The target is a 2TM domain-containing protein from the Terrabacteria group.

Target sequence: MTAYHPSGVTPQDDEAELRQLAVEQLRKKRDLQAHLIAYLLVNAFLNAIWLLTNPEGFYWPMFPLFGWGIGVAFHVWDVYAPAEPAESRIQREMKRLEGH

Starting minibinder: SEAEIRAKEEELEALQEEIMAEAIEAIPDVFSKIQKGPEIYIESPPEEDPESVPELIETIAEIIEAAGEHFAELAEIRAEILEVKAEIAELEAQ

Structure prediction before any mutation:
């Protein structure tokens, strides 16, 4: 019965699959780095504009800082939240469903 | 006199509208150039495609040039604002 599980899953296939997942995760982290750098540059520029126009007045750079910051927070969540738990959770869920 | 102070306050208000209008124009111009960097980096990462390095360098240069031009314009208007504020303060001290 244990013989039916290994069609296409060998140590070498597992290693290649893990490497591919690691490469994909590295690409996701690189995309996040680019997004964070853009976020920081844009906010630095907007704060410089505020300083030149009206430093004693309304701090309007707070709107893109927090508005776009929510988007950055979701991007961080997307990169770090689903990569590892999804596969181990899927295996645990299949075990749970089988044991019912 | 009060009339002189009022005239200078109107001039100050016009300058504040002008600097804000220039800032509103500067923001989307520089934004569009900043966004090019991540787009190049994501589509053609330097590790996979070294031909993207000159494009990233050119994008940085465009950002610096555009930001510098806009900052120079804004600084000029701000200098006028500070001058008018100093004139108002001098008139009020009399």
């Amino acid at each position: 019965m244990t013989a039916y599980h290994p069609s296409g899953v060998t140590p070498q296939d597992d290693e290649a699959e893990l490497r591919q997942l690691a490469v994909e995760q590295l690409r996701k982290k690189r995309d996040l780095q680019a997004h964070l750098i853009a976020y920081l540059l844009v906010n630095a520029f907007l704060n410089a504009i505020w300083l030149l126009t009206n430093p004693e007045g309304f701090y309007w750079p707070m709107f893109p800082l927090f508005g776009w910051g929510i988007g950055v927070a979701f991007h961080v969540w997307d990169v770090y939240a689903p990569a590892e738990p999804a596969e181990s959770r899927i295996q645990r869920e299949m075990k749970r469903l089988e044991g019912h | 006199s009060e009339a002189e102070i009022r005239a200078k306050e109107e001039e100050l208000e016009a300058l504040q509208e002008e600097i804000m209008a220039e800032a509103i124009e500067a923001i989307p111009d520089v934004f569009s150039k900043i966004q090019k960097g991540p787009e190049i980096y994501i589509e053609s990462p330097p590790e996979e495609d070294p031909e993207s390095v000159p494009e990233l360098i050119e994008t940085i240069a465009e950002i610096i040039e555009a930001a510098g031009e806009h900052f120079a314009e804004l600084a000029e208007i701000r200098a006028e604002i500070l001058e008018v504020k100093a004139e108002i303060a001098e008139l009020e001290a009399q």

All structures here are predicted, and every binding outcome is computed from them rather than measured.

## Round 1: Glu47 and Ala67

The binder receives Glu47→Phe and Ala67→Arg. Glu47, in the loop between its two helices, forms a salt bridge with target Arg30; Ala67, on helix 2, grazes target Phe45. Direction of predicted binding: downward, so the starting sequence remains the working design.

The variant has no reliable pose. Losing a charge pair and placing a charge beside an aromatic ring could each contribute.

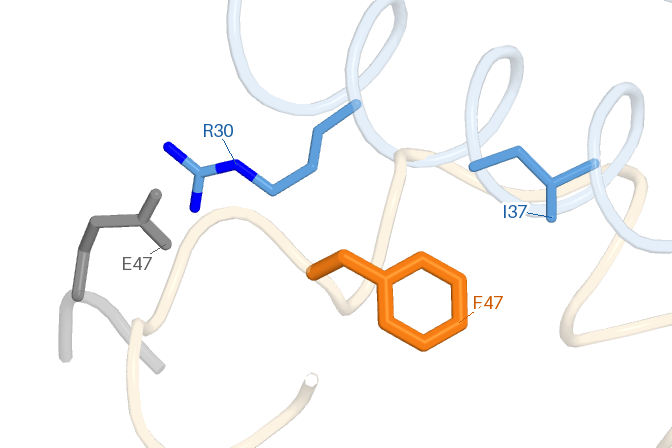
Glu47→Phe on the earlier pose near target Arg30 and Ile37, with the old side chain gray, the new one orange and target residues blue. In every panel, a dashed line is a polar contact in that particular model; the text counts only contacts that most of the models share.

## Round 2: Phe71 and Lys85

Phe71→Asn and Lys85→Glu both fall on helix 2. Phe71 rests against target Phe45, Ala48, Ile49 and Leu52, while Lys85 only brushes target Glu56. Once these substitutions are made, the predicted interaction is undermined, and both are dropped.

No dependable complex emerges. Polar asparagine probably suits this hydrophobic patch poorly, though Glu85 may also repel the target's glutamate.

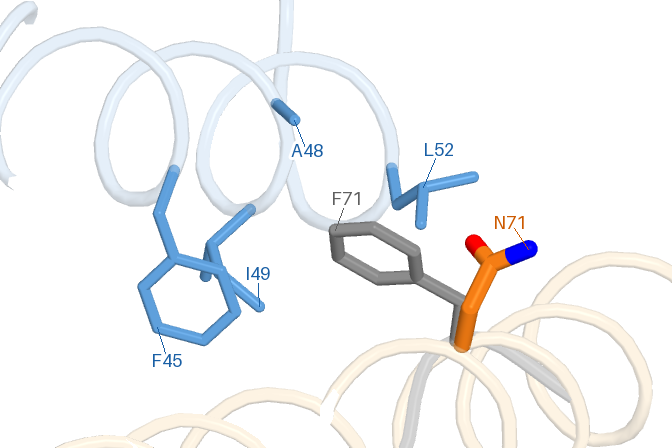
Phe71→Asn on the earlier pose, with target Phe45, Ala48, Ile49 and Leu52.

## Round 3: Phe31 and Ala67

Phe31→His replaces a helix 1 residue lying against target Val42, and Ala67→Met lengthens the side chain near target Phe45. Next to the working design, this variant is predicted to bind worse and is set aside.

Its placement is uncertain. Histidine may be too polar for the valine, or methionine too large for its space.

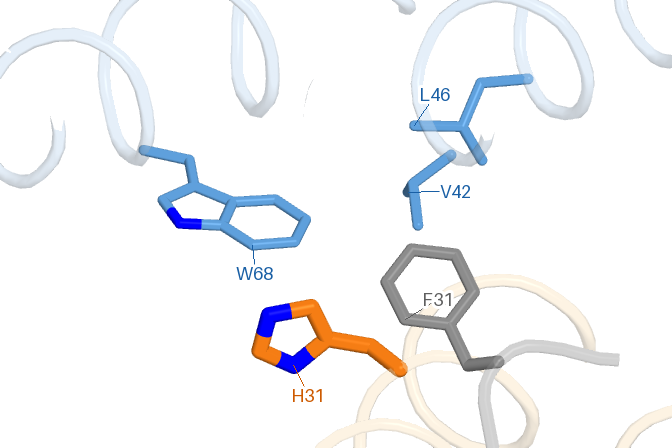
Phe31→His, with target Val42, Leu46 and Trp68.

## Round 4: Ile42 and Glu92

Ile42→Thr changes a helix 1 residue in light contact with target Asp31 and Ala34. It comes with Glu92→Gln, which has no lasting target contact. Binding is expected to increase, and the variant becomes the working design.

Thr42 still skims Asp31, and Gln92 stays clear of the target. A small polar side chain may be a better neighbour for aspartate, but the contacts do little to explain the gain.

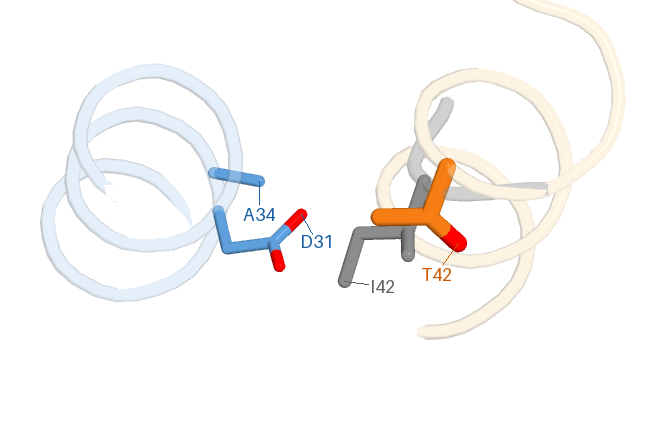
Ile42→Thr, with target Asp31 and Ala34.

## Round 5: Glu2, Glu47 and Phe71

The substitutions are Glu2→Asn, away from the interface; Glu47→Asp, at the salt bridge to target Arg30; and Phe71→Leu, on the patch around target Phe45. Direction of predicted binding: upward. All three carry forward.

Asp47 keeps the bridge and also presses against Arg30. Leu71 retains target Phe45, Ala48 and Leu52 but gives up Ile49. Both preserve the original chemistry in a smaller side chain, which may fit more comfortably, although neither is tested alone.

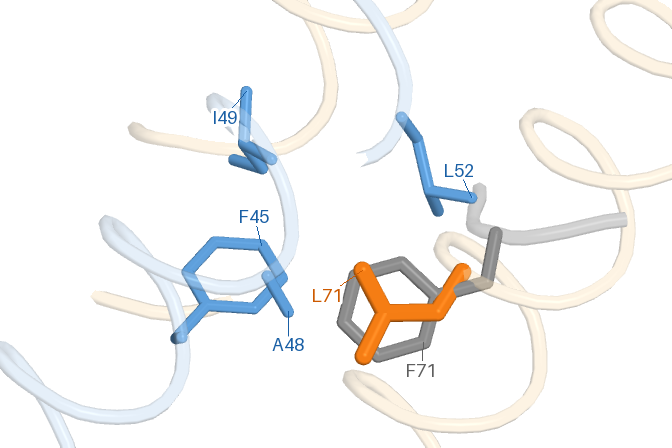
Phe71→Leu, with target Phe45, Ala48, Ile49 and Leu52.

## Round 6: Phe31 and Ile64

Phe31→Val shrinks the residue against target Val42, while Ile64→Lys changes a helix 2 position with no steady target contact. With these made, the modelled interaction is strengthened, and both join the working design.

Val31 still meets Val42, and Lys64 remains off the interface. Binder Pro38 now packs against target Ala34 and Ala38, and Thr42 against target Asp31, while Leu71 loses target Leu52. A compact hydrophobic residue at 31 may let helix 1 settle closer, though the lysine could also contribute.

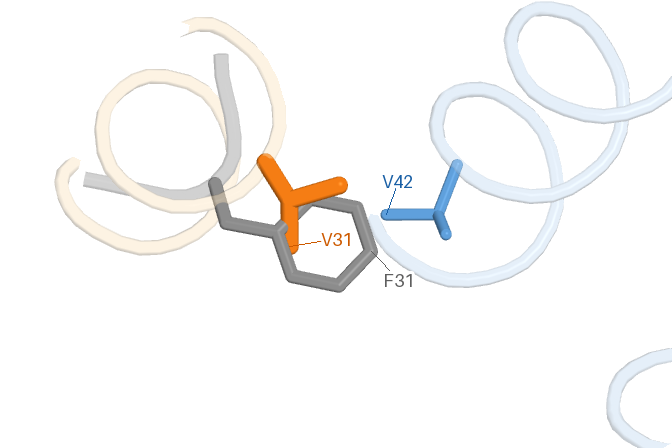
Phe31→Val, with target Val42.

## Round 7: Ile19, Ile27 and Ala67

This round combines Ile19→Gln, Ile27→Ala and Ala67→Phe. On helix 1, Ile19 contacts target Thr53 and Ile27 covers target Leu46 and Ile49; Ala67 now sits against target Phe45. Next to the working design, the variant is predicted to bind far worse and is discarded.

Gln19 keeps Thr53 and hydrogen-bonds to the backbone of target Leu52, and Phe67 keeps Phe45. Binder Leu74 gains Ile49, but Ala27 hardly reaches the target and binder Met20 loses Thr53. Thinner hydrophobic packing along helix 1 plausibly outweighs the new hydrogen bond.

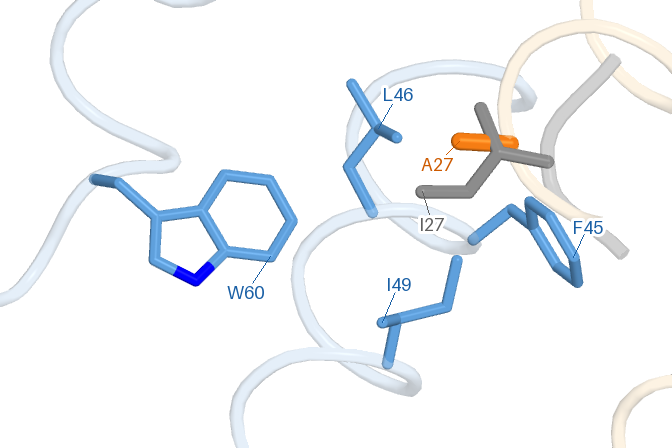
Ile27→Ala, with target Phe45, Leu46, Ile49 and Trp60.

## Round 8: Ile34 and Arg78

Ile34→Met alters the helix 1 residue nestled among target Ala38, Leu41 and Val42. Arg78→Met alters the helix 2 residue lying on target Leu52 and Pro55. Binding is expected to decrease sharply, and neither is kept.

The prediction finds no convincing pose. Methionine lacks both isoleucine's branched shape and arginine's charged tip, and either loss might matter.

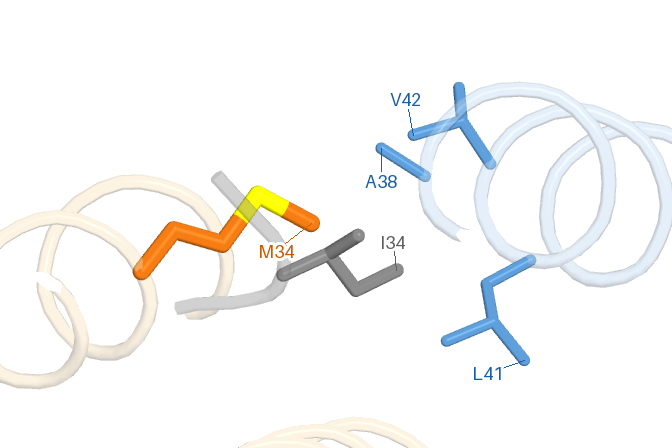
Ile34→Met on the earlier pose, with target Ala38, Leu41 and Val42.

## Round 9: Tyr41 and Ala75

Tyr41→Phe removes a hydroxyl from the helix 1 ring against target Arg30, and Ala75→Leu enlarges a helix 2 residue just touching target Leu52. Direction of predicted binding: downward. The working design stands.

The binder shifts. Phe41 now lies on target Ala34, His35 and Ala38, with a backbone hydrogen bond to target Trp68, and Leu75 packs against Leu52. Other contacts form, but binder Val31 loses target Val42, and Ile34 loses target Ala38 and Leu41. The new contacts seem a poor exchange for that central packing.

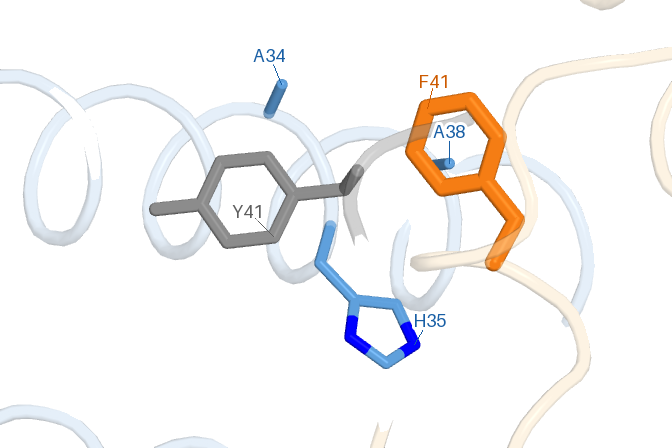
Tyr41→Phe, with the old binder laid onto the new pose, beside target Ala34, His35 and Ala38.

## Round 10: Pro38

Pro38→Val is made alone, where helix 1 rests on target Ala34 and Ala38. Once it is in place, the predicted interaction is strengthened, and Val38 carries forward.

Valine touches both alanines only lightly, while binder Leu71 regains target Leu52. Since local contact lessens, the benefit may be indirect: replacing proline restores a backbone NH and could let the helix seat the binder better.

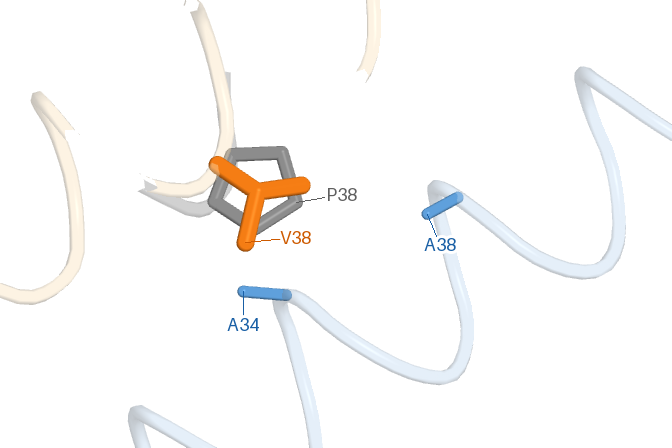
Pro38→Val, with target Ala34 and Ala38.

## Round 11: Ile34, Tyr41 and Leu71

The substitutions are Ile34→Ala, Tyr41→Phe and Leu71→Gly. Ile34 contacts target Ala38, Leu41 and Val42; Tyr41, target Arg30 and Ala34; and Leu71, target Phe45, Ala48 and Leu52. Next to the working design, this variant is predicted to bind much worse and is left behind.

No trustworthy pose results. Two hydrophobic anchors are cut away together, probably leaving gaps, and glycine may also loosen helix 2.

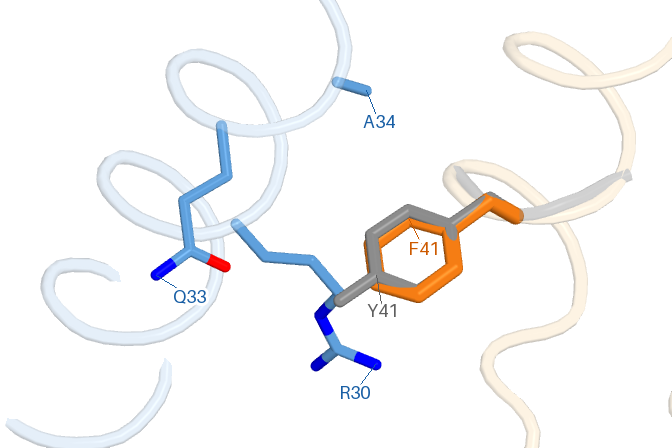
Tyr41→Phe on the earlier pose, with target Arg30, Gln33 and Ala34.

## Round 12: Arg78

Arg78→Leu is the only substitution, at the contact with target Leu52 and Pro55. Binding is expected to fall steeply, so the arginine stays.

The variant cannot be placed with confidence, and here one position is responsible. Leucine is hydrophobic like these neighbours, so arginine's reach or polar tip probably matters. In the starting model, Arg78 hydrogen-bonds to the backbone of Leu52 near the end of the target helix, which leucine's side chain cannot do.

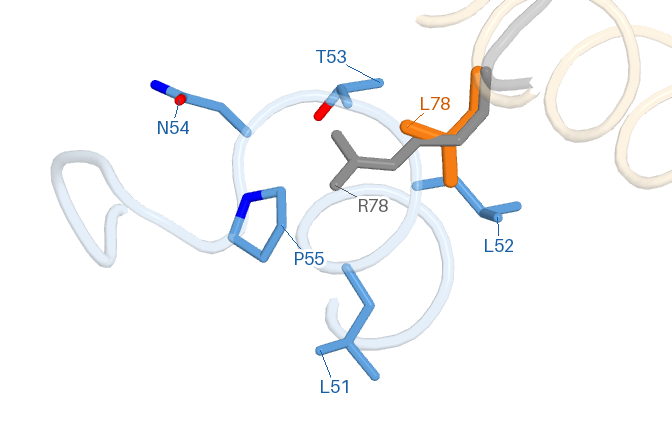
Arg78→Leu on the earlier pose, with target Leu51 through Pro55.

## Round 13: Tyr41 and Asp47

Tyr41→Arg replaces the ring against target Arg30 and Ala34, and Asp47→Glu lengthens the acid paired with Arg30. Direction of predicted binding: essentially none. The working design is unchanged.

Arg41 keeps both contacts and hydrogen-bonds to target Gln33, but brings positive charge close to Arg30. Glu47 makes no lasting contact, although it bridged to Arg30 in the starting design. The new bond may offset these electrostatic costs.

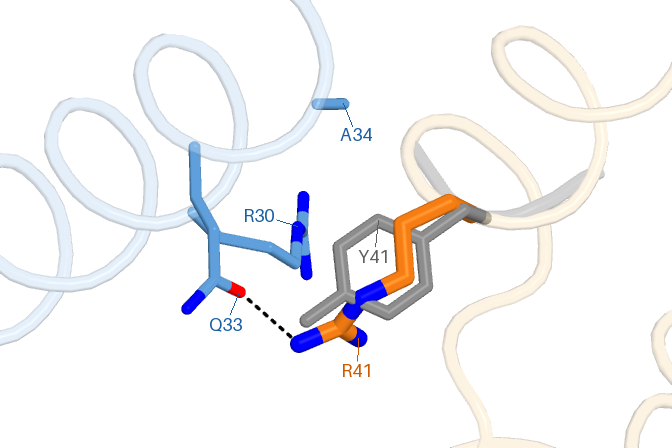
Tyr41→Arg, with target Arg30, Gln33 and Ala34.

## Round 14: Ile34 and Arg78

Ile34→Met, facing target Ala38, Leu41 and Val42, is paired with Arg78→Thr, facing target Leu52 and Pro55. With both made, the modelled interaction is severely undermined, and neither is retained.

The pose is unresolved. Threonine is polar but probably too short to stand in for arginine, and the effect of Met34 cannot be separated out.

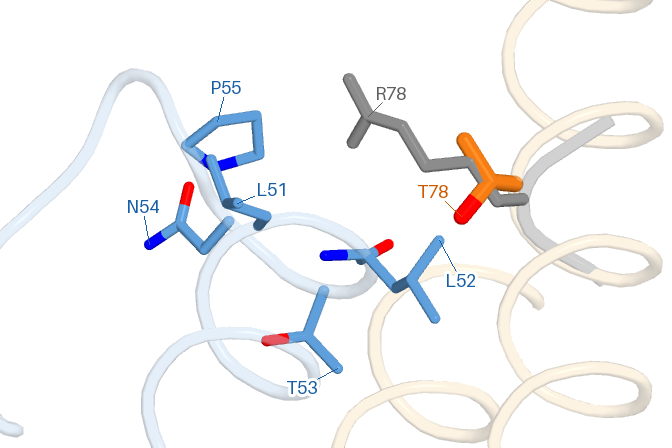
Arg78→Thr on the earlier pose, with target Leu51 through Pro55.

## Round 15: Glu48 and Arg78

Glu48→Arg and Arg78→Glu reverse two charges. Glu48, in the binder's loop, forms salt bridges with target Arg27 and Arg30; Arg78 lies on target Leu52 and Pro55. Next to the working design, the variant is predicted to bind far worse and is dropped.

No reliable arrangement appears. Arg48 would likely repel the two target arginines, while Glu78 could not donate a hydrogen bond to the target backbone.

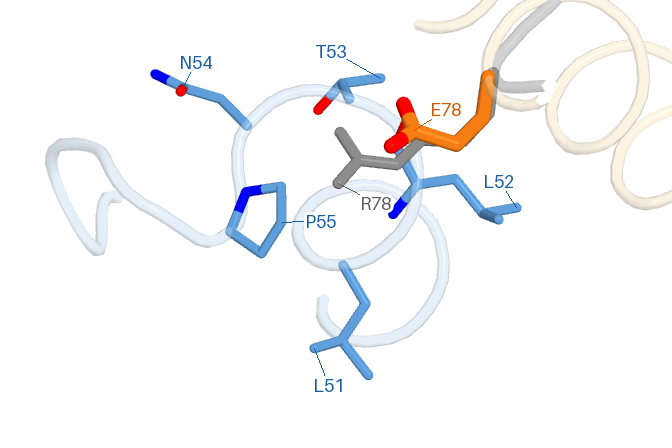
Arg78→Glu on the earlier pose, with target Leu51 through Pro55.

## Round 16: Glu17, Ile57 and Glu76

Glu17→Ala on helix 1 accompanies Ile57→Leu and Glu76→Lys on helix 2. None of the original residues holds a target contact. Binding is expected to stay about level, and the working design is kept.

The replacements also remain off the interface, which probably explains the tolerance. Binder Ala26 gains target Phe45, while Thr42 loses target Asp31.

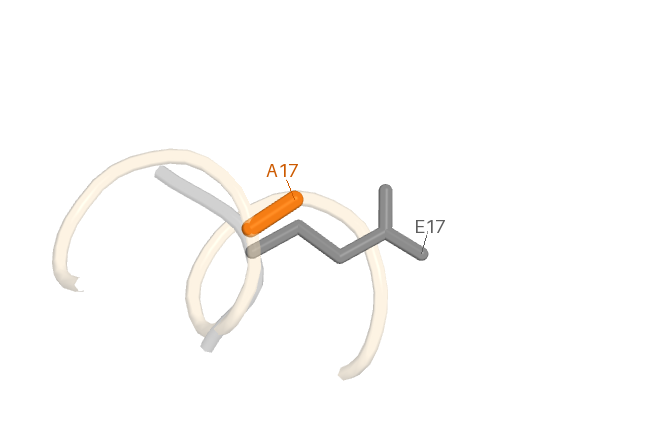
Glu17→Ala, with no target residue close enough to be drawn.

## Round 17: Tyr41, Pro45 and Arg78

This round makes Tyr41→Thr, Pro45→Glu and Arg78→Tyr. Tyr41 and the loop's Pro45 both lean on target Arg30, with Tyr41 also on target Ala34; Arg78 meets target Leu52 and Pro55. Direction of predicted binding: steeply downward. None carries forward.

The complex is poorly defined. Tyrosine's stiff ring may be unable to mimic arginine at 78, and the other substitutions may weaken packing around Arg30.

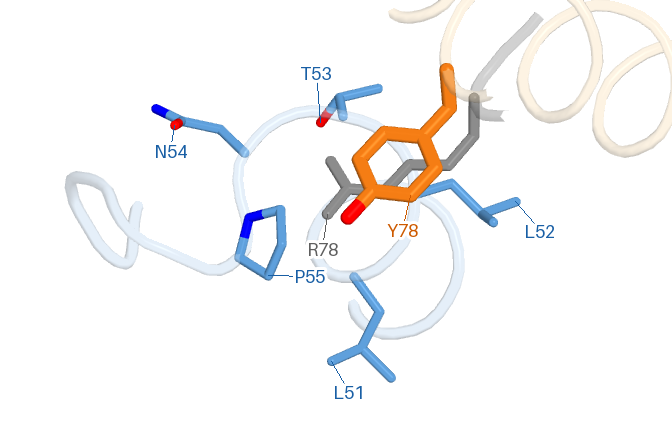
Arg78→Tyr, with target Leu51 through Pro55.

## Round 18: Glu48 and Leu71

Glu48→Lys replaces the acid bridging target Arg27 and Arg30, and Leu71→Trp enlarges the residue on target Phe45, Ala48 and Leu52. Once these are made, the predicted interaction is greatly undermined, and both are discarded.

Lys48 loses the bridges and sits near the like-charged Arg27. Trp71 keeps Ala48 and Leu52 but loses Phe45. Repulsion and an oversized ring are both plausible causes.

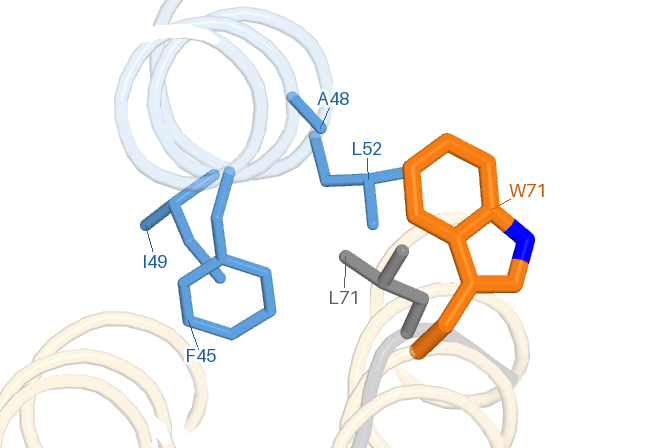
Leu71→Trp, with target Phe45, Ala48, Ile49 and Leu52.

## What the target wants

The best design is the one from round 10, predicted to bind far better than the start and with a confidently modelled interface. It carries Glu2→Asn, Phe31→Val, Pro38→Val, Ile42→Thr, Glu47→Asp, Ile64→Lys, Phe71→Leu and Glu92→Gln.

Final sequence: SNAEIRAKEEELEALQEEIMAEAIEAIPDVVSKIQKGVEIYTESPPDEDPESVPELIETIAEIKEAAGEHLAELAEIRAEILEVKAEIAELQAQ

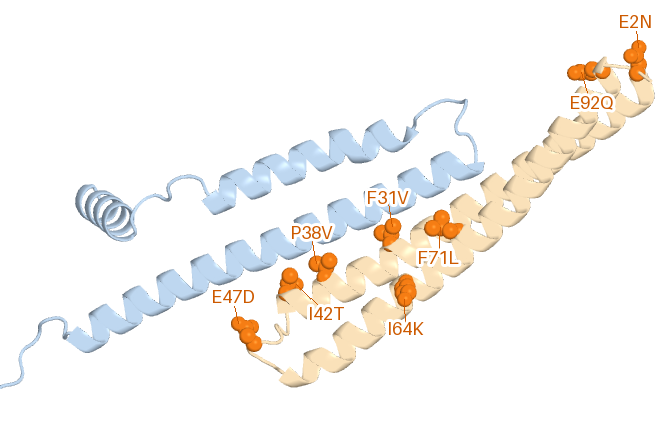
The final complex, with the target pale blue, the binder pale orange and side chains that differ from the start as orange spheres.

The predictions favor moderately sized hydrophobic side chains along the target helix from Ala38 to Thr53. Binder Ile19, Met20, Ile27, Val30, Val31 and Ile34 supply them from helix 1, and Ala67, Leu71 and Leu74 from helix 2. Valine is preferred to proline at binder position 38.

Around target Arg27 and Arg30, they favor the binder's acidic Asp47 and Glu48, with Tyr41 and Pro45 packing on Arg30 and Thr42 beside target Asp31. At the other end, binder position 78 appears to need arginine against target Leu52 and Pro55: every variant replacing it fares far worse, including one with no other change.

The predictions argue against positive charge at binder position 48, cutting back Ile27 or Ile34, enlarging Ala67, and placing a polar, tiny or very bulky residue at 71. These cautions come from combined substitutions, so they are less certain than the case for keeping Arg78.